Shaping a nanobody against a CooT family nickel-binding protein

A protein surface that mixes acidic side chains with aliphatic ones poses a chemical problem: a binder must cover the nonpolar groups without stranding a charge away from water. The site considered here, formed mostly by strands of a CooT family nickel-binding protein from Methanomassiliicoccales, was such a surface. All structures and binding effects below were predicted computationally, and none is an experimental finding.

Target sequence: MCRSTVYMSTKEGVLELVQNAVRLNLEDDLLIIIDDVGERLELRNVRIQEVNLISNNIVLAKDPSEN

Starting nanobody (VHH): QVQLVESGGGLVQPGGSLRLSCAASGRGLEDYAINWVRQPPGKGLEWVSGIILILDNITYADSVEGRFTIIRDNDKKMVYLQMTSLKTEDTAVYYCAKGIAFRGTSTLDYEGQGTQVTVSS

The two are predicted to dock like this:
């Protein structure tokens, strides 16, 4: 099963948000992250910064349009 | 790293208000998610509220929504829990903890001894 760890990029590192994510839905400014047991995390004003297909890590960043 | 210490607990009447403080020391408070978690007498830990600081993403447990408000002050390195309309079932030791409570409170990083809130008629 392909499962990813989702992180939030921060000023001095990363913050782990979701282990074992199986789905990310991005519609407009809403990102919905769903893990392997069906739990949801809903975030606004984020963008996907990196998807590492070797390590199965996804890094989010704050959307820069929000000065 | 940031380190957290809770304070502000006390004895209040039902219907009263109380403001808990989570004082951060160290660098980079904005790099963290901070949670309030409580332990009622003789019971396990119960998640109350959380904030992902860089996003200002705030969530509450159903049992406290509308009564409790999480507040941040980056300049003072403080996260607060403003509690109103307190009930006897809110009696607990309250902790602030680092991490994401997405799958429960056991994955959170607890550093302080907690602060006692007692709501007594």
């Amino acid at each position: 099963m392909c499962r990813s760890t989702v992180y939030m990029s921060t000023k001095e590192g990363v913050l782990e948000l979701v282990q074992n994510a199986v789905r990310l839905n991005l519609e407009d400014d809403l990102l919905i992250i769903i893990d392997d047991v069906g739990e949801r995390l809903e975030l606004r004003n984020v963008r996907i910064q990196e998807v590492n297909l070797i390590s199965n890590n996804i890094v989010l960043a704050k959307d820069p349009s929000e000065n | 790293q940031v380190q957290l210490v809770e304070s502000g607990g006390g004895l209040v009447q039902p219907g009263g208000s109380l403001r808990l403080s989570c004082a951060a020391s160290g660098r980079g408070l904005e790099d963290y998610a901070i949670n309030w978690v409580r332990q009622p007498p003789g019971k396990g830990l119960e998640w109350v509220s959380g904030i992902i600081l860089i996003l200002d993403n705030i969530t509450y447990a159903d049992s406290v929504e509308g009564r409790f408000t999480i507040i941040r002050d980056n300049d003072k390195k403080m996260v607060y829990l403003q509690m109103t309309s307190l009930k006897t079932e809110d009696t607990a030791v309250y902790y602030c903890a680092k991490g994401i409570a997405f799958r429960g409170t056991s994955t959170l990083d607890y550093e302080g001894q907690g602060t006692q809130v007692t709501v007594s008629s």

Numbering runs sequentially along each chain and follows no antibody scheme. Residues belong to the nanobody unless labelled as the target's. The starting design served as the running best until a variant outranked it.

The substitution I54D was computed to be strongly unfavorable. I54 had rested against target M8 and formed a backbone hydrogen bond to target K62, whereas the aspartate variant had no reliably modelled binding mode. A charge was probably a poor replacement at this nonpolar contact.

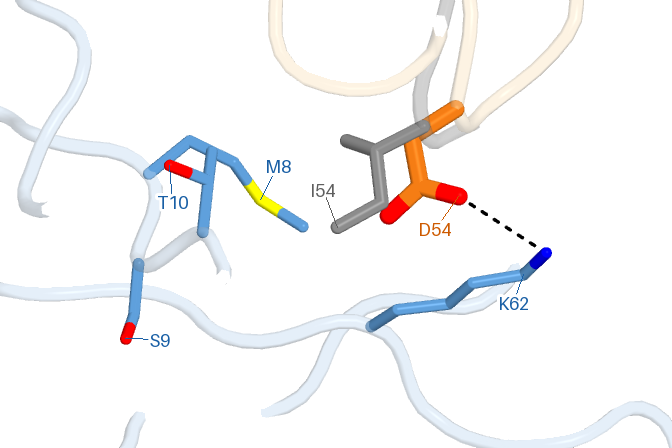
I54D near target M8, S9, T10 and K62, with the old side chain in gray, the new one in orange and target residues in blue. Each close-up shows one of several predicted models, with close polar atoms joined by dashes; the text counts only contacts that most of the models share.

I58P/F102P/S106G ranked far worse than the starting design and could not be placed on the target with confidence. Of the replaced residues, only F102 had made steady contact, covering target V18, D35, E39, R40 and L41. Lost packing or the backbone constraints of proline could have been responsible.

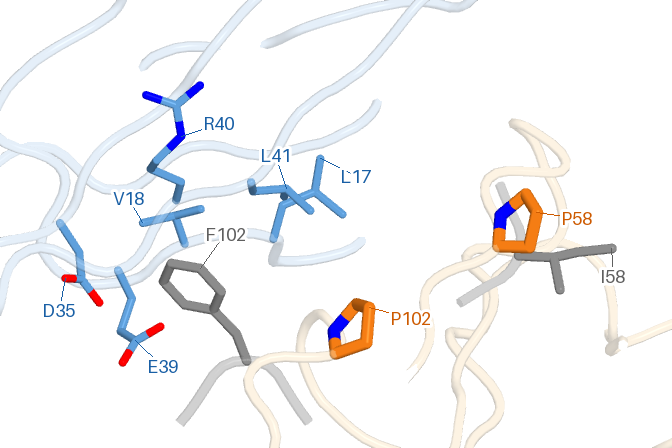
F102P and I58P, shown with target L17, V18, D35, E39, R40 and L41.

With A33V/F102N/G104R, the modelled interface improved, and this variant became the running best. V33 packed against target L15, which alanine had only grazed, and R104 formed a salt bridge to target D35 where glycine had offered no lasting contact. N102 gave up most of the phenylalanine's packing. Elsewhere, I52 settled against target L17 and L41, while I54 left target M8. Since the substitutions arrived together, this comparison could credit none alone.

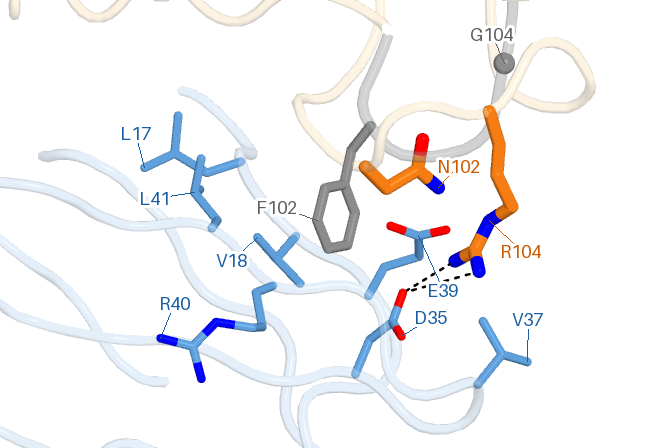
F102N and G104R among target L17, V18, D35, V37, E39 and L41.

I100Y ranked better and was carried forward. Isoleucine had lain against target E16, L17 and Q19. Tyrosine kept those contacts, reached target V18 and added a hydrogen bond to target E16, while N102 gained contacts with target V18 and Q19. A broad ring with a polar tip plausibly suited this partly acidic, partly aliphatic strand.

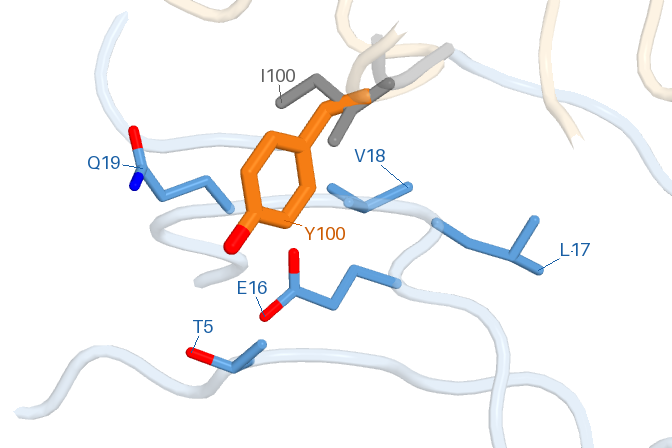
I100Y beside target T5, E16, L17, V18 and Q19.

T107G left the ranking about the same and was not kept. Threonine had merely brushed target Q19, and glycine made no persistent contact. N102 also stopped packing against target Q19, apparently at little cost.

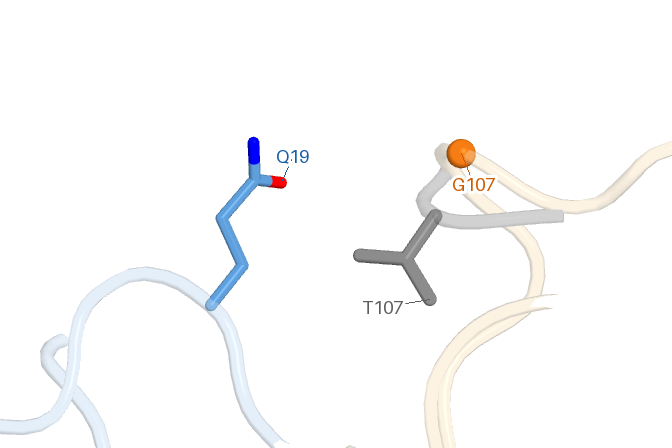
T107G beside target Q19.

T105I was computed to be unfavorable. Neither side chain engaged the target steadily. N102 lost its packing against target Q19, but the neutral T107G had done the same, so the contacts did not explain this result.

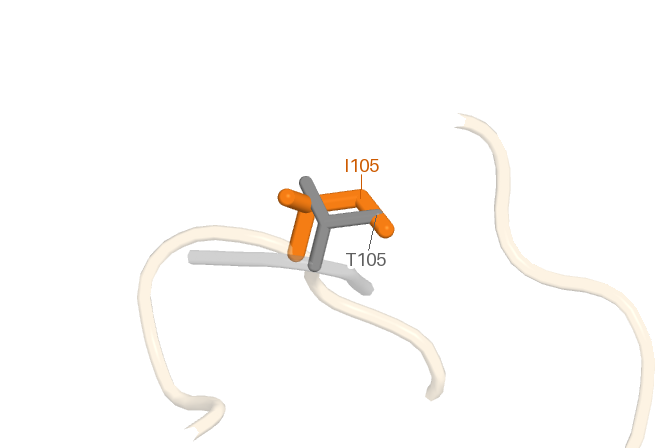
T105I, with no target residue near enough to be drawn.

Under Y100P/N102I/R104G, the modelled interface deteriorated sharply. P100 retained only the contact with target Q19, and G104 lost the salt bridges that arginine had by then made to target D35 and D36. I102 covered the patch once occupied by phenylalanine but lacked asparagine's hydrogen bonds to target D35 and the backbone of target Q19. The added nonpolar packing evidently could not offset the combined losses.

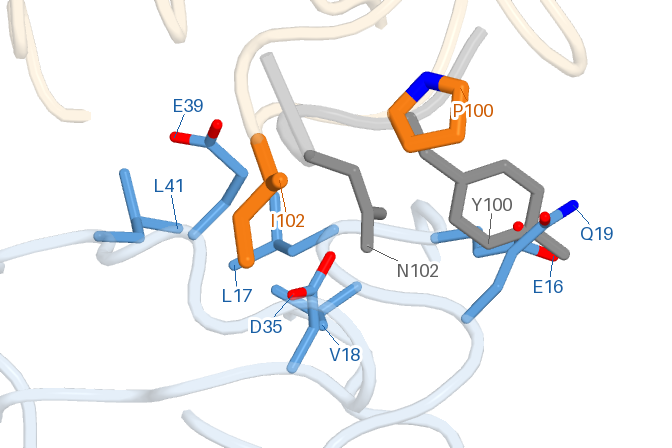
N102I and Y100P with target E16, L17, V18, Q19, D35, E39 and L41.

N57T was computed to be roughly neutral, and the running best stood. Asparagine had hydrogen-bonded to the backbone of target E42 and leaned on target L43, while threonine only skimmed both. Those interactions therefore seemed to contribute little.

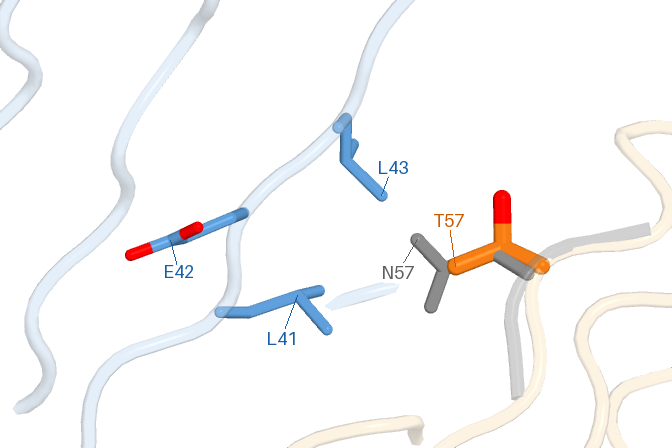
N57T next to target L41, E42 and L43.

On its own, R104G ranked worse. Glycine removed the salt bridges to target D35 and D36 along with packing against target V37. This reversion isolated one member of the earlier triple substitution and supported the value of a positive side chain beside the adjacent aspartates.

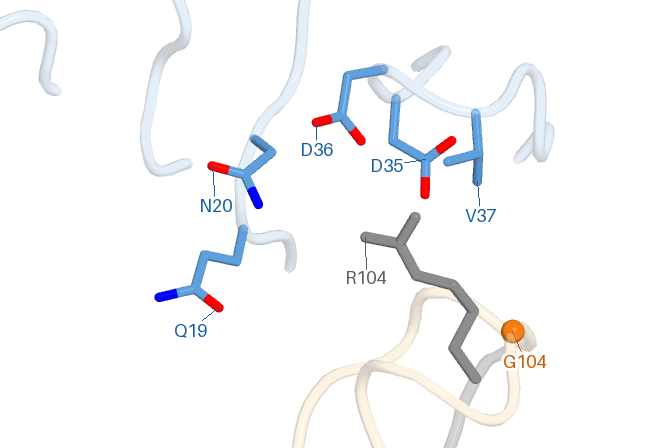
R104G with target Q19, N20, D35, D36 and V37.

D31M was expected neither to help nor to hurt, and was set aside. Aspartate had sat close to the like charge of target E12. Methionine removed that pairing and stretched along target T10, E12, G13, V14 and L15, so a wider contact surface did not by itself make a better design.

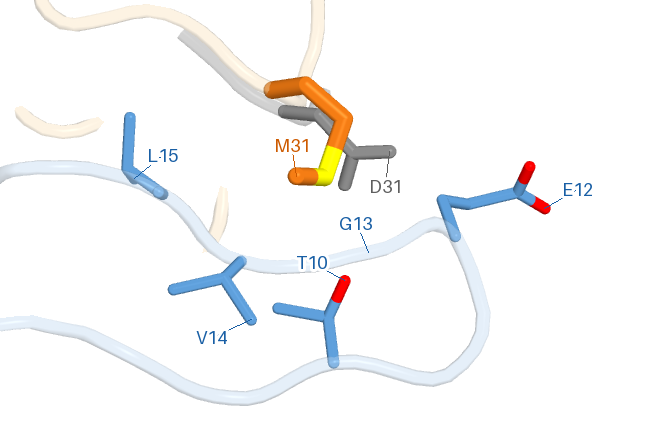
D31M alongside target T10, E12, G13, V14 and L15.

The ranking was essentially unchanged by Y32L, and tyrosine stayed. Both side chains made only glancing contact with target L15, consistent with a peripheral position.

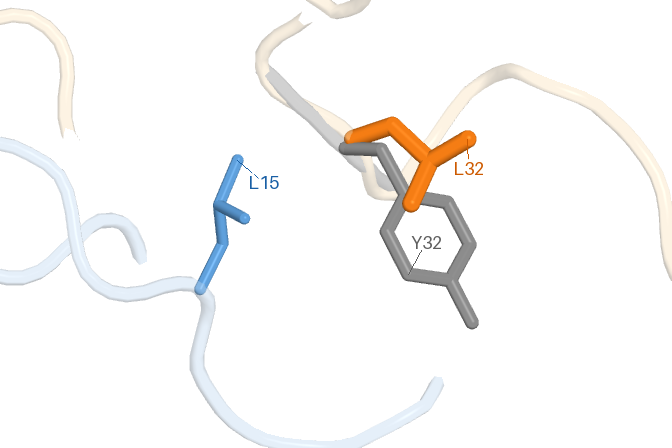
Y32L near target L15.

Y100H ranked about level with the running best and was not adopted. Histidine lost tyrosine's contact with target V18 but preserved the hydrogen bond to target E16 and the packing on target E16, L17 and Q19. A ring capable of hydrogen bonding appeared to be the useful feature they shared.

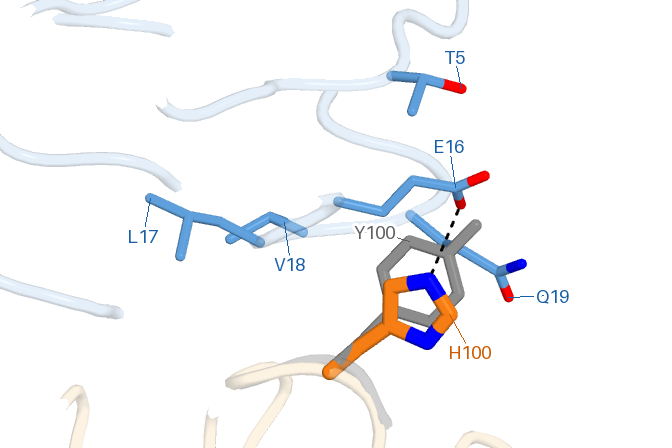
Y100H beside target T5, E16, L17, V18 and Q19.

The combination N57F/Y100H/R104Y was computed to be highly unfavorable. The nanobody shifted on the target, and position 57 exchanged target E42 and L43 for target S9, Q49 and V59. H100 scarcely reached target L15 and E16, and Y104 made none of arginine's salt bridges. Because Y100H alone had been tolerated, the damage probably came from the other substitutions or from the combination.

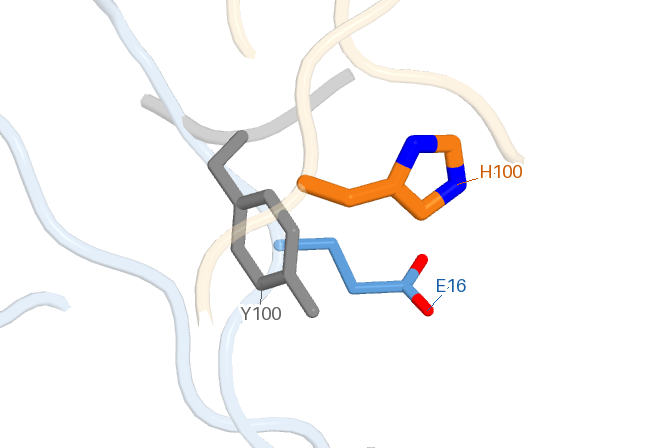
Y100H near target E16, with the old binder laid onto the new pose.

R103K was computed to be favorable and entered the running best. Arginine had formed a salt bridge with target E39. Lysine instead packed against that residue and donated a hydrogen bond to the backbone of target R40. Both side chains are positive, so the gain presumably reflected the fit of the slimmer lysine.

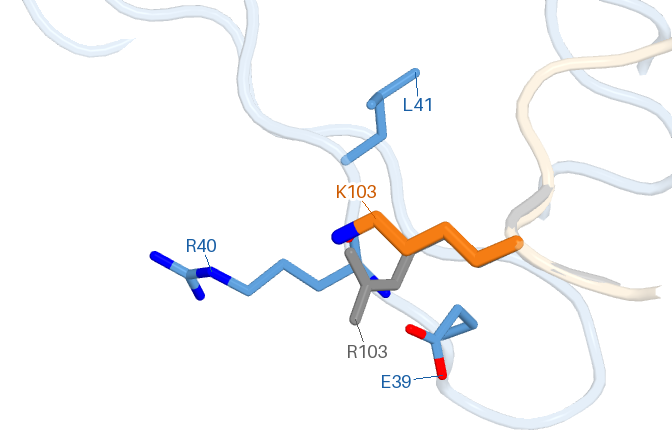
R103K with target E39, R40 and L41.

The modelled interface deteriorated greatly with N102R. Asparagine had nestled against target V18 and Q19 while hydrogen-bonding to target D35 and the target Q19 backbone. Arginine managed only a faint contact with target E39, and K103 lost its bond to the target backbone. Despite the nearby acids, a long cation seemed unable to fit here.

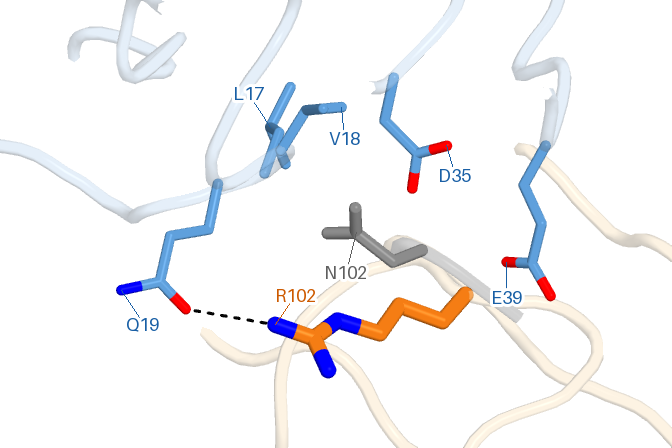
N102R among target L17, V18, Q19, D35 and E39.

N102F, which restored the starting residue, ranked far worse. Phenylalanine packed against target L17 and L41 and made a main-chain hydrogen bond with target E16, but asparagine's bonds were gone. Y100 also lost target L17 and V18, and K103 lost the backbone of target R40. A ring that the starting loop had accommodated apparently disrupted the remodelled one.

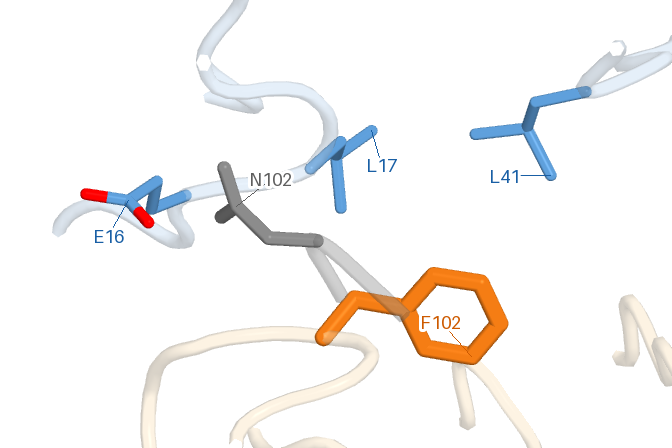
N102F with target E16, L17 and L41, the old binder being laid onto the new pose.

D31E/A101H/K103P was expected to hurt. E31 gained hydrogen bonds to target T10 and the backbone of target E12, although it remained near the latter's negative charge. H101 lost alanine's main-chain hydrogen bond with target L17, P103 lost lysine's bond to target R40, and Y100 parted from target E16. The losses in this loop probably outweighed any gain at position 31, though the individual effects were not separated.

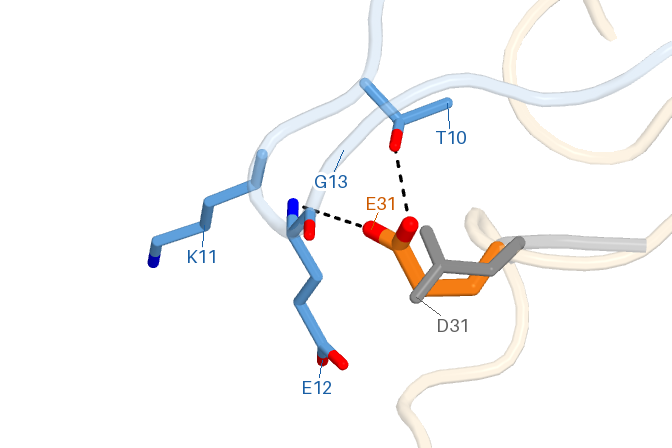
D31E beside target T10, K11, E12 and G13.

R104K made no appreciable difference to the ranking, so arginine remained. Lysine kept the salt bridges to target D35 and D36 without packing against target V37. Together with R104G, this suggested that charge was what mattered most at this position.

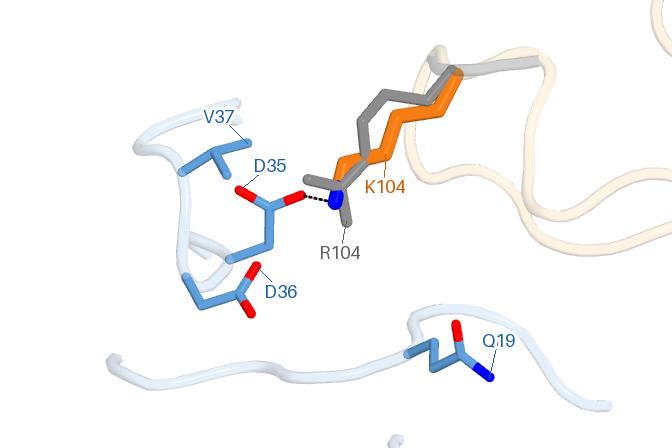
R104K with target Q19, D35, D36 and V37.

The best design overall carried A33V/I100Y/F102N/R103K/G104R. It ranked far better than the start, and its interface was predicted with confidence.

Final nanobody: QVQLVESGGGLVQPGGSLRLSCAASGRGLEDYVINWVRQPPGKGLEWVSGIILILDNITYADSVEGRFTIIRDNDKKMVYLQMTSLKTEDTAVYYCAKGYANKRTSTLDYEGQGTQVTVSS

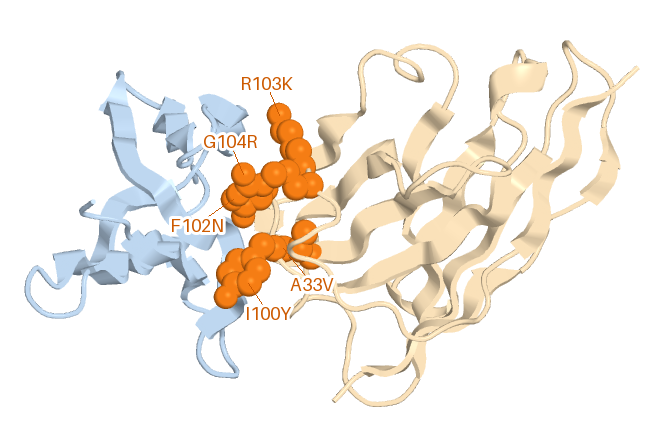
The whole final complex, with the target in pale blue, the binder in pale orange and side chains that differ from the start as orange spheres.

For this target, the predictions favored an interface carried by nanobody positions 100 to 104. Position 100 was best served by a hydrogen-bonding ring, tyrosine or histidine, lying along target E16 to Q19, with A101 pairing its backbone with target L17. Position 102 called for a compact, polar asparagine linking target Q19 and D35. Lysine was preferred to arginine at 103, beside target E39 and R40, whereas either cation served at 104, facing target D35 and D36. Nonpolar support came from V33 on target L15, I52 on target L17 and L41, I54 on target T10, and L55 on target M8, L43 and V46, although only position 54 among these was varied alone.

The predictions disfavored aspartate at 54, bulky replacements for N102, removal of the charge at 104 and isoleucine at 105. Every variant that introduced proline also ranked worse, though always alongside other substitutions. Single changes at 31, 32, 57 and 107 mattered little. Overall, well-placed hydrogen bonds and complementary charge were favored over simply covering more of the target.